Target, a thermonuclease family protein from Alphaproteobacteria (possibly just one domain of it): MILRLTVLLILTSNASLANDRVTVIDGDTIKYGTTRIRLKEIDAPELGQECKNKTTGFTFDCGEKSKKTLLQLMQSRSIRCKYDARDDKYGRKLGTCFAGELNLNAAMISKGWAVTPDGYPSQYRLLEYGAKEAGRGIWETIFIHPREWRKFKK

Starting binder, a nanobody (VHH) of 121 residues: QVQLVESGGGLVQAGGSLRLSCTASGYIRSIDDMAWYRQAPGKERELVAAIFKGGSTIYADSVKGRFTISRDNTKNTVSLQMDSLKPEDTAVYYCNAAADISDLGYLSMFWGQGTQVTVSS

The site is mostly helical, taking in the target's Leu73, Ala107, Ser110, Lys111 and much of the stretch from Arg125 to Glu133. Loops add Leu102, Pro121 through Tyr124, and Arg136. Residues are numbered sequentially along each chain, without an antibody numbering scheme. All structures and binding effects described here are computed, not measured.

At the start, the binder's Asp33, Ala35 and Asn96 surround target Leu126, whose backbone hydrogen-bonds to framework Tyr37. CDR2 covers the target's Tyr129 and Glu133, while CDR3 reaches its Leu102, Lys111, Tyr124 and Leu127.

The first mutant is M109L, in CDR3, and its predicted binding is stronger than that of the starting design. Methionine lies against target Tyr124 and Leu127. Leucine keeps both and adds Leu126, which the binder's Ala98 now touches too. A branched, less flexible side chain seems to fit this hydrophobic cluster more snugly. The change is carried forward.

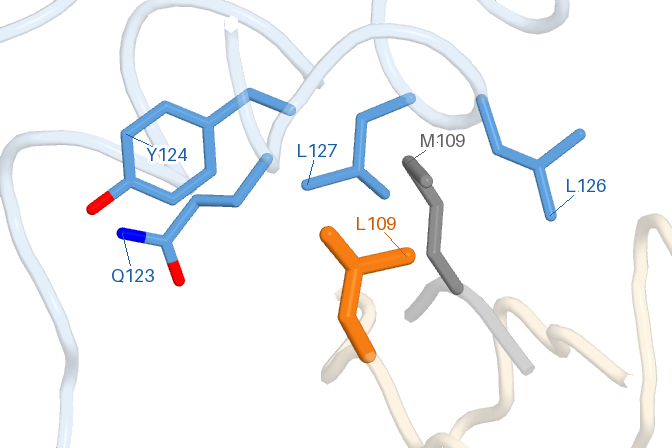
M109L beside target Tyr124, Leu126 and Leu127, with the old side chain gray, the new one orange and target residues blue. Here and below, any dashes link polar atoms that lie close in one sampled model; a bond that most other predictions lack is treated as absent in the text.

F52L, in CDR2, scores above the best design so far and is kept. Phenylalanine spans target Tyr129, Gly130 and Glu133, whereas leucine gives up Gly130. Framework Trp111 picks up target Gln123, but the binder's Asn96, Ala98 and Leu109 ease away from Leu126. The contacts offer no clear reason for the gain, though a smaller side chain may sit more easily against the helix.

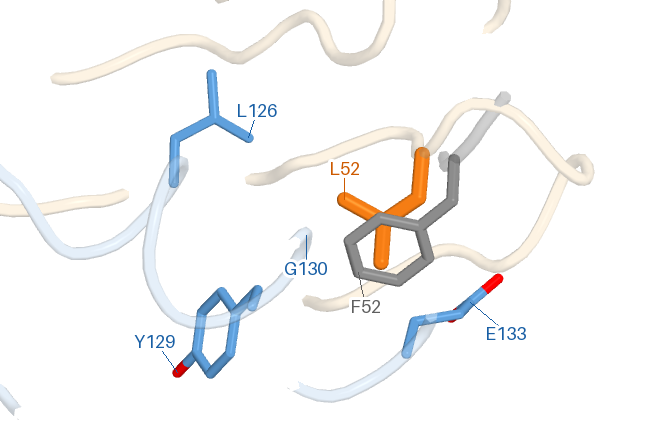
F52L with target Leu126, Tyr129, Gly130 and Glu133.

With I58Y+L107P, predicted binding is stronger, and both changes stay. In CDR2, Tyr58 keeps isoleucine's contact with target Tyr129 and adds a hydrogen bond to Glu133. In CDR3, Pro107 touches target Ser110 as well as the Leu127 that leucine reached. The binder's Leu47 also meets target Arg125, and its Ala50 meets Tyr129. Either the new hydroxyl or a stiffer loop could help, and this mutant cannot separate them.

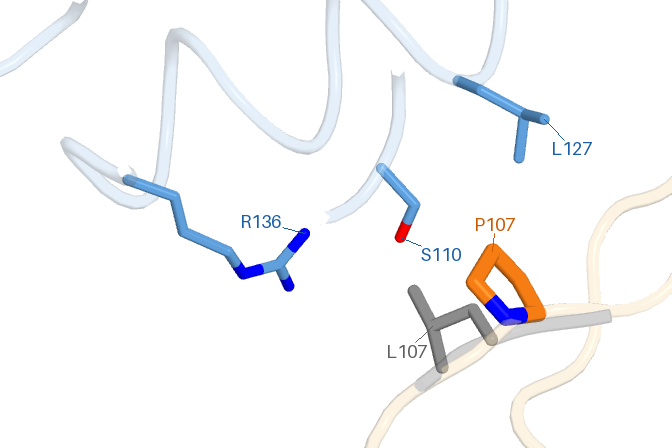
L107P with target Ser110, Leu127 and Arg136.

Y106F, which removes a hydroxyl from CDR3, is computed to be favorable and is carried forward. In the best design so far, the tyrosine contacts target Leu73, Leu102 and Lys111. Phenylalanine retains Leu73 and Lys111 but trades Leu102 for Ala107 and Ser110. Next to it, the binder's Pro107 exchanges its packing for a backbone hydrogen bond to target Ser110, and Leu109 regains Leu126. Without the polar tip, the ring can probably settle better into this largely nonpolar patch.

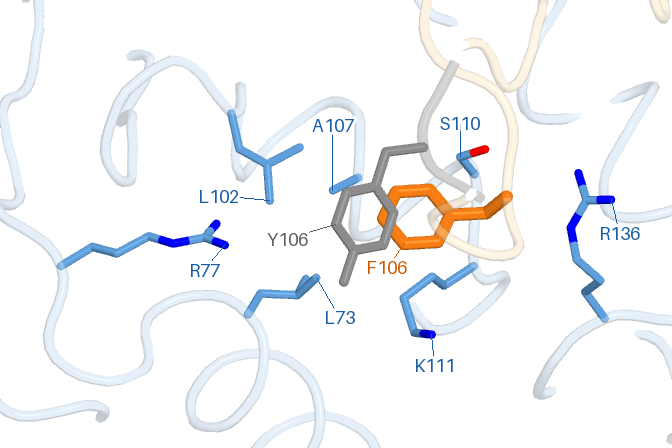
Y106F with target Leu73, Leu102, Ala107, Ser110 and Lys111.

S56N, in CDR2, leaves predicted binding about the same. Serine and asparagine each hydrogen-bond to target Glu133, so one donor simply replaces another. Serine stays for now.

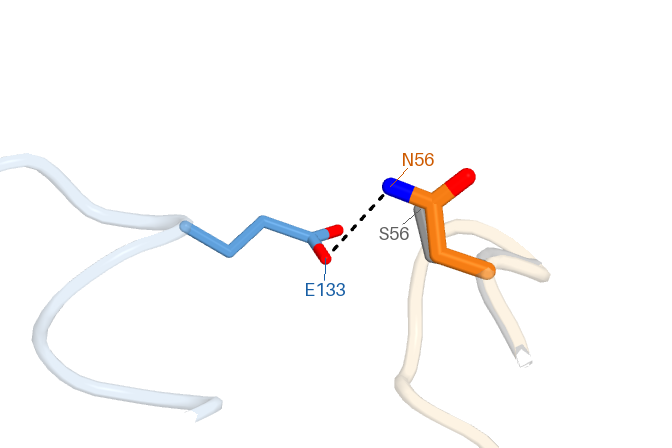
S56N beside target Glu133.

S56R scores about level with the best design so far and is not adopted here. Arginine lies along target Glu133 and forms a salt bridge in place of serine's hydrogen bond. The cost of desolvating the charges and ordering a long side chain may cancel their attraction.

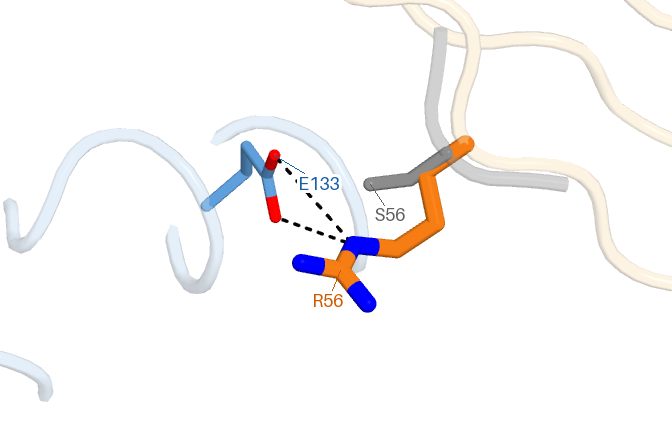
S56R beside target Glu133.

For S56N+F106H, predicted binding is weaker, and the pair is dropped. Asn56 still bonds to target Glu133, but His106 touches only Leu102, abandoning phenylalanine's contacts with Leu73, Ala107, Ser110 and Lys111. The binder also loses the Pro107 bond to target Ser110 and the Leu109 contact with Leu126. Since S56N alone is neutral, histidine is the likely cause, its smaller, polar ring being a poor match for the patch.

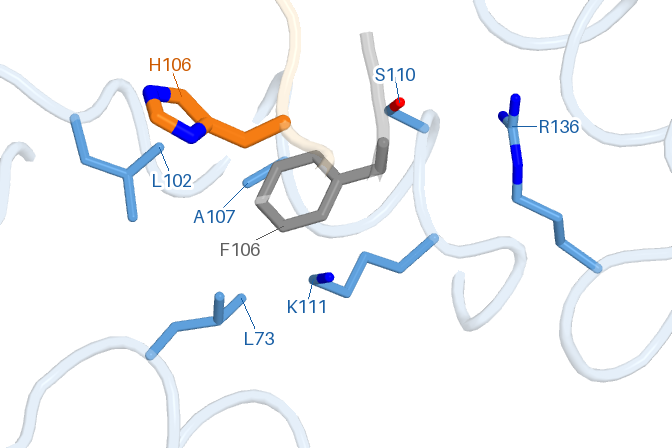
F106H with target Leu73, Leu102, Ala107, Ser110 and Lys111.

D33R, in CDR1, is computed to be strongly unfavorable and is discarded. Aspartate rests against target Leu126, but with arginine the binder cannot be placed reliably, so there are no new contacts to interpret. The added length, the reversed charge or both may be responsible.

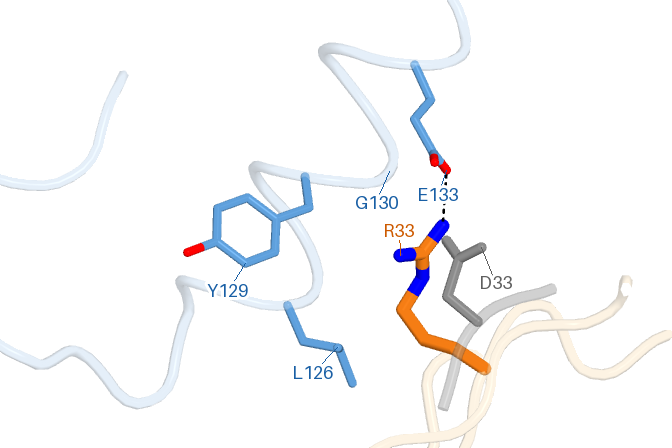
D33R with target Leu126, Tyr129, Gly130 and Glu133.

P107F scores below the best design so far, so proline remains. Phenylalanine reaches target Arg136 but loses the backbone hydrogen bond to Ser110. The binder's Phe106 also comes away from target Ala107 and Ser110, and its Leu109 from Leu126. This suggests that proline helps hold CDR3 in a shape that seats its neighbors.

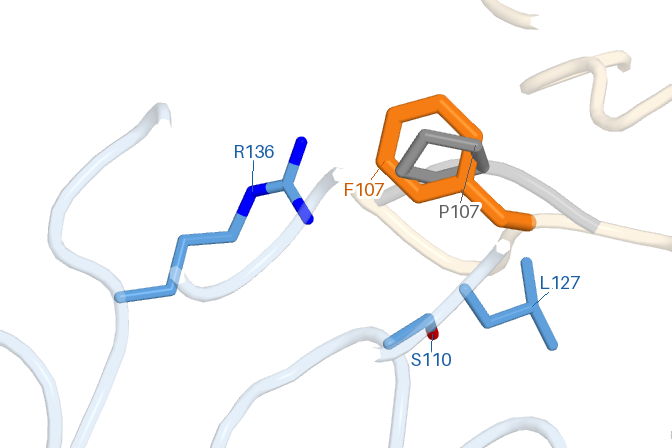
P107F with target Ser110, Leu127 and Arg136.

Predicted binding is much weaker for D33F+G54L+L109I, and none of these changes is kept. Phe33 touches target Leu127 as well as Leu126, and Leu54 makes a backbone hydrogen bond to Glu133, which glycine only grazes. Ile109, however, holds Leu127 alone, losing Tyr124 and Leu126. The whole binder shifts: Asp32 gains a salt bridge to target Arg136, but Ala35 leaves Leu126 and Tyr37 leaves Gln123. The new contacts apparently fail to make up for the disturbed fit, and no single change can be blamed.

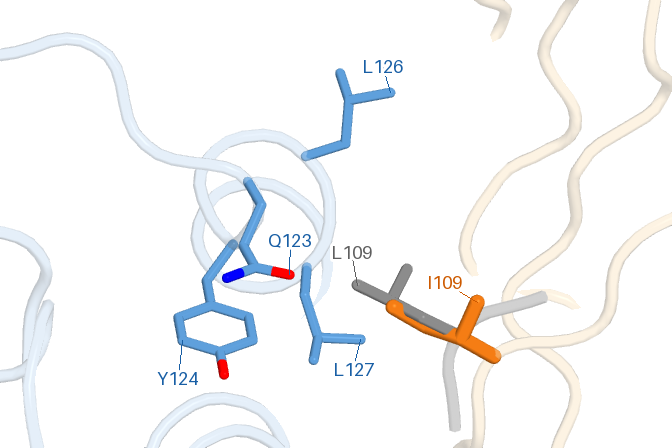
L109I with target Gln123, Tyr124, Leu126 and Leu127.

A35I+Y58M scores far below the best design so far and is set aside. Before the changes, the binder's Ala35 meets target Leu126 and its Tyr58 meets Tyr129. Afterward, the modelled complex is too uncertain to read. Crowding at position 35 and loss of the ring at 58 are both plausible causes.

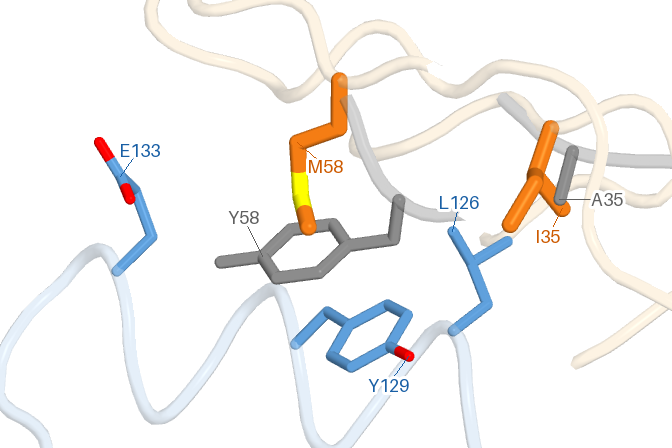
A35I+Y58M with target Leu126, Tyr129 and Glu133.

F106M is computed to be unfavorable, so phenylalanine stays. Like histidine, methionine touches only target Leu102, and the binder again loses the Pro107 bond to Ser110 and the Leu109 contact with Leu126. Its Tyr58 recovers a hydrogen bond to target Glu133, apparently too little to compensate. Hydrophobicity alone seems insufficient at position 106, where a flat, nonpolar ring does best of the side chains tried.

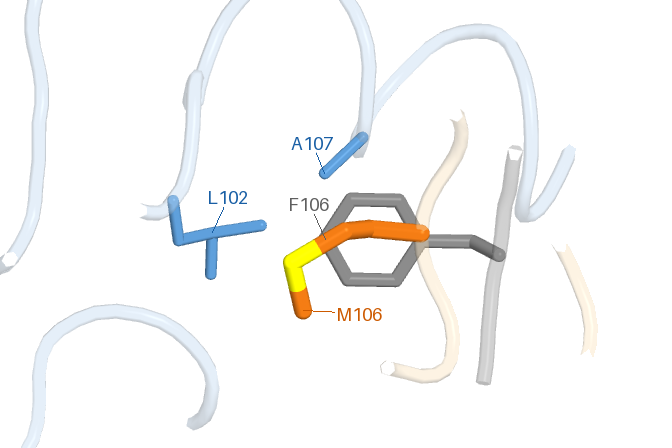
F106M with target Leu102 and Ala107, the old binder laid onto the new pose.

With L52Y+S108T, predicted binding is far weaker, and neither change is retained. Tyr52 keeps target Tyr129 but exchanges Glu133 for Leu126, while Thr108, like serine, only skims the target. Framework Tyr37 loses its hydrogen bonds to the target backbone at Gln123, Arg125 and Leu126, bonding at Ser122 instead. A bulky ring at 52 may push the binder out of register, which would agree with F52L, but the threonine cannot be excluded.

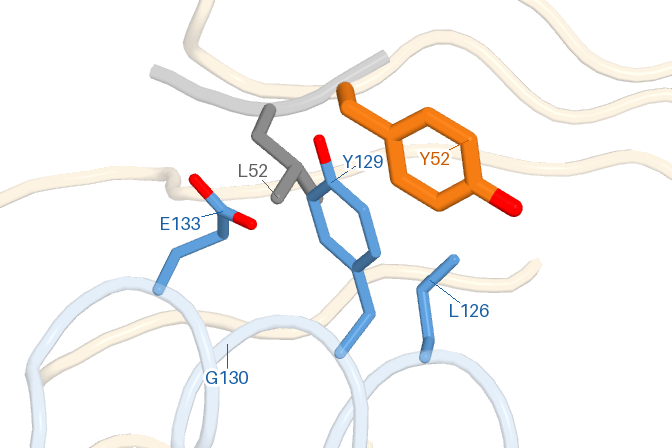
L52Y with target Leu126, Tyr129, Gly130 and Glu133.

R29S+S56R+S108I scores above the best design so far, and all three changes are carried forward. Position 29, in CDR1, has no lasting target contact as either arginine or serine. Arg56 again forms its salt bridge with target Glu133. Ile108 brushes target Leu102 as well as the Leu127 that serine brushes. S56R alone is neutral, so the gain presumably involves the other changes or the combination, and the contacts do not settle which.

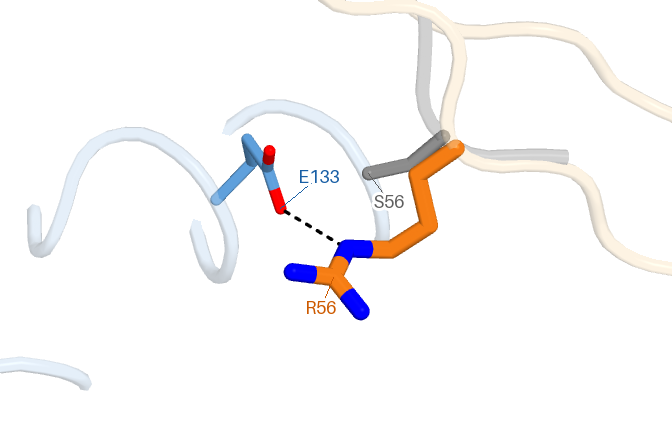
S56R beside target Glu133 in the R29S+S56R+S108I mutant.

N96R, at the base of CDR3, is computed to be highly unfavorable and is not kept. Asparagine and arginine both make only glancing contact with target Leu126, so the contacts do not explain the drop. A long, charged side chain may be hard to accommodate so near the hydrophobic center of the interface.

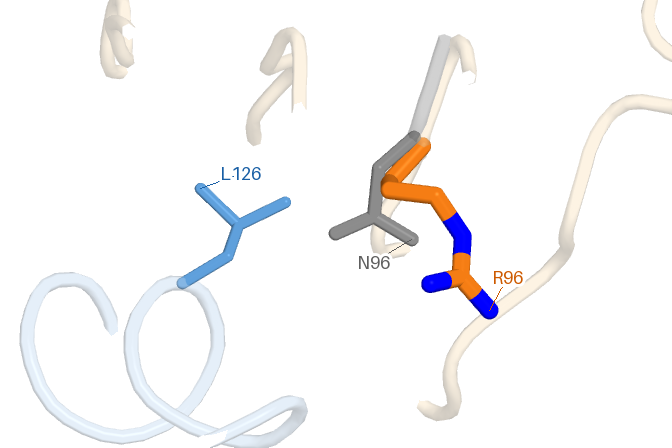
N96R near target Leu126.

A35L makes predicted binding much weaker, and alanine stays. Its methyl group meets target Leu126 directly, whereas leucine leaves the binder without a dependable placement. This lone change suggests that there is little spare room here, and that crowding could also account for the A35I+Y58M result.

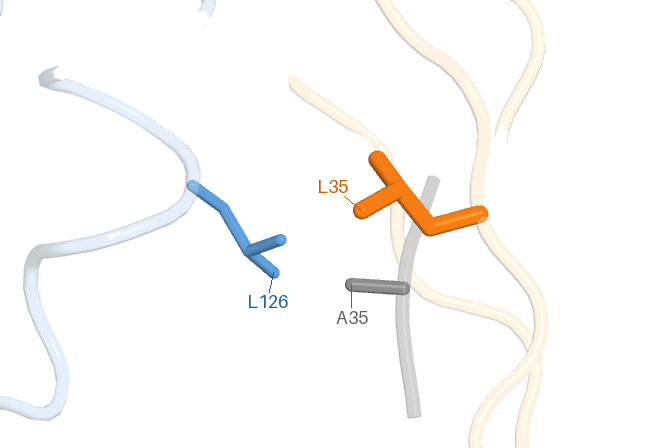
A35L beside target Leu126.

The best design overall carries R29S+F52L+S56R+I58Y+Y106F+L107P+S108I+M109L. It scores far above the starting design, and its interface is predicted with confidence.

Its sequence is: QVQLVESGGGLVQAGGSLRLSCTASGYISSIDDMAWYRQAPGKERELVAAILKGGRTYYADSVKGRFTISRDNTKNTVSLQMDSLKPEDTAVYYCNAAADISDLGFPILFWGQGTQVTVSS

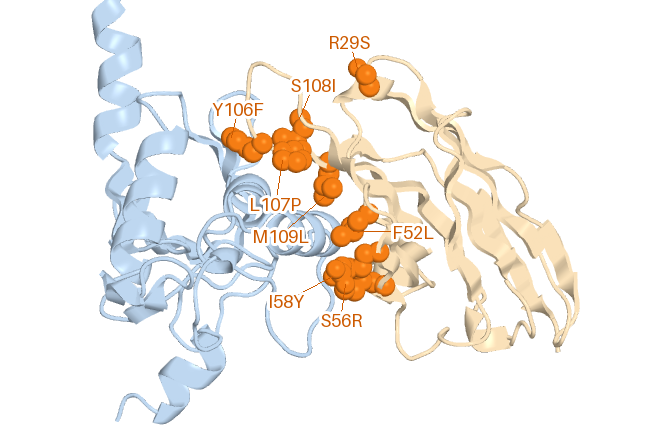
The final complex, with the target pale blue, the binder pale orange and the side chains that differ from the start as orange spheres.

The predictions favor a binder that fits closely around target Leu126, with a tiny side chain at binder position 35, aspartate retained at 33 and leucine at 109, which also covers target Tyr124 and Leu127. Framework Tyr37 hydrogen-bonds to the target backbone alongside, although it is never varied. Target Tyr129 is covered by the binder's Leu47, Ala50, Leu52 and Tyr58, with leucine preferred over an aromatic ring at 52. For target Glu133, serine, asparagine and arginine at binder position 56 serve about equally well. In CDR3, the predictions favor phenylalanine at 106 for the patch around target Leu73, Ala107 and Lys111, followed by proline at 107, whose backbone bonds to target Ser110. They disfavor extra bulk at binder position 35, arginine at 33 or 96, a polar or flexible replacement at 106, and phenylalanine at 107.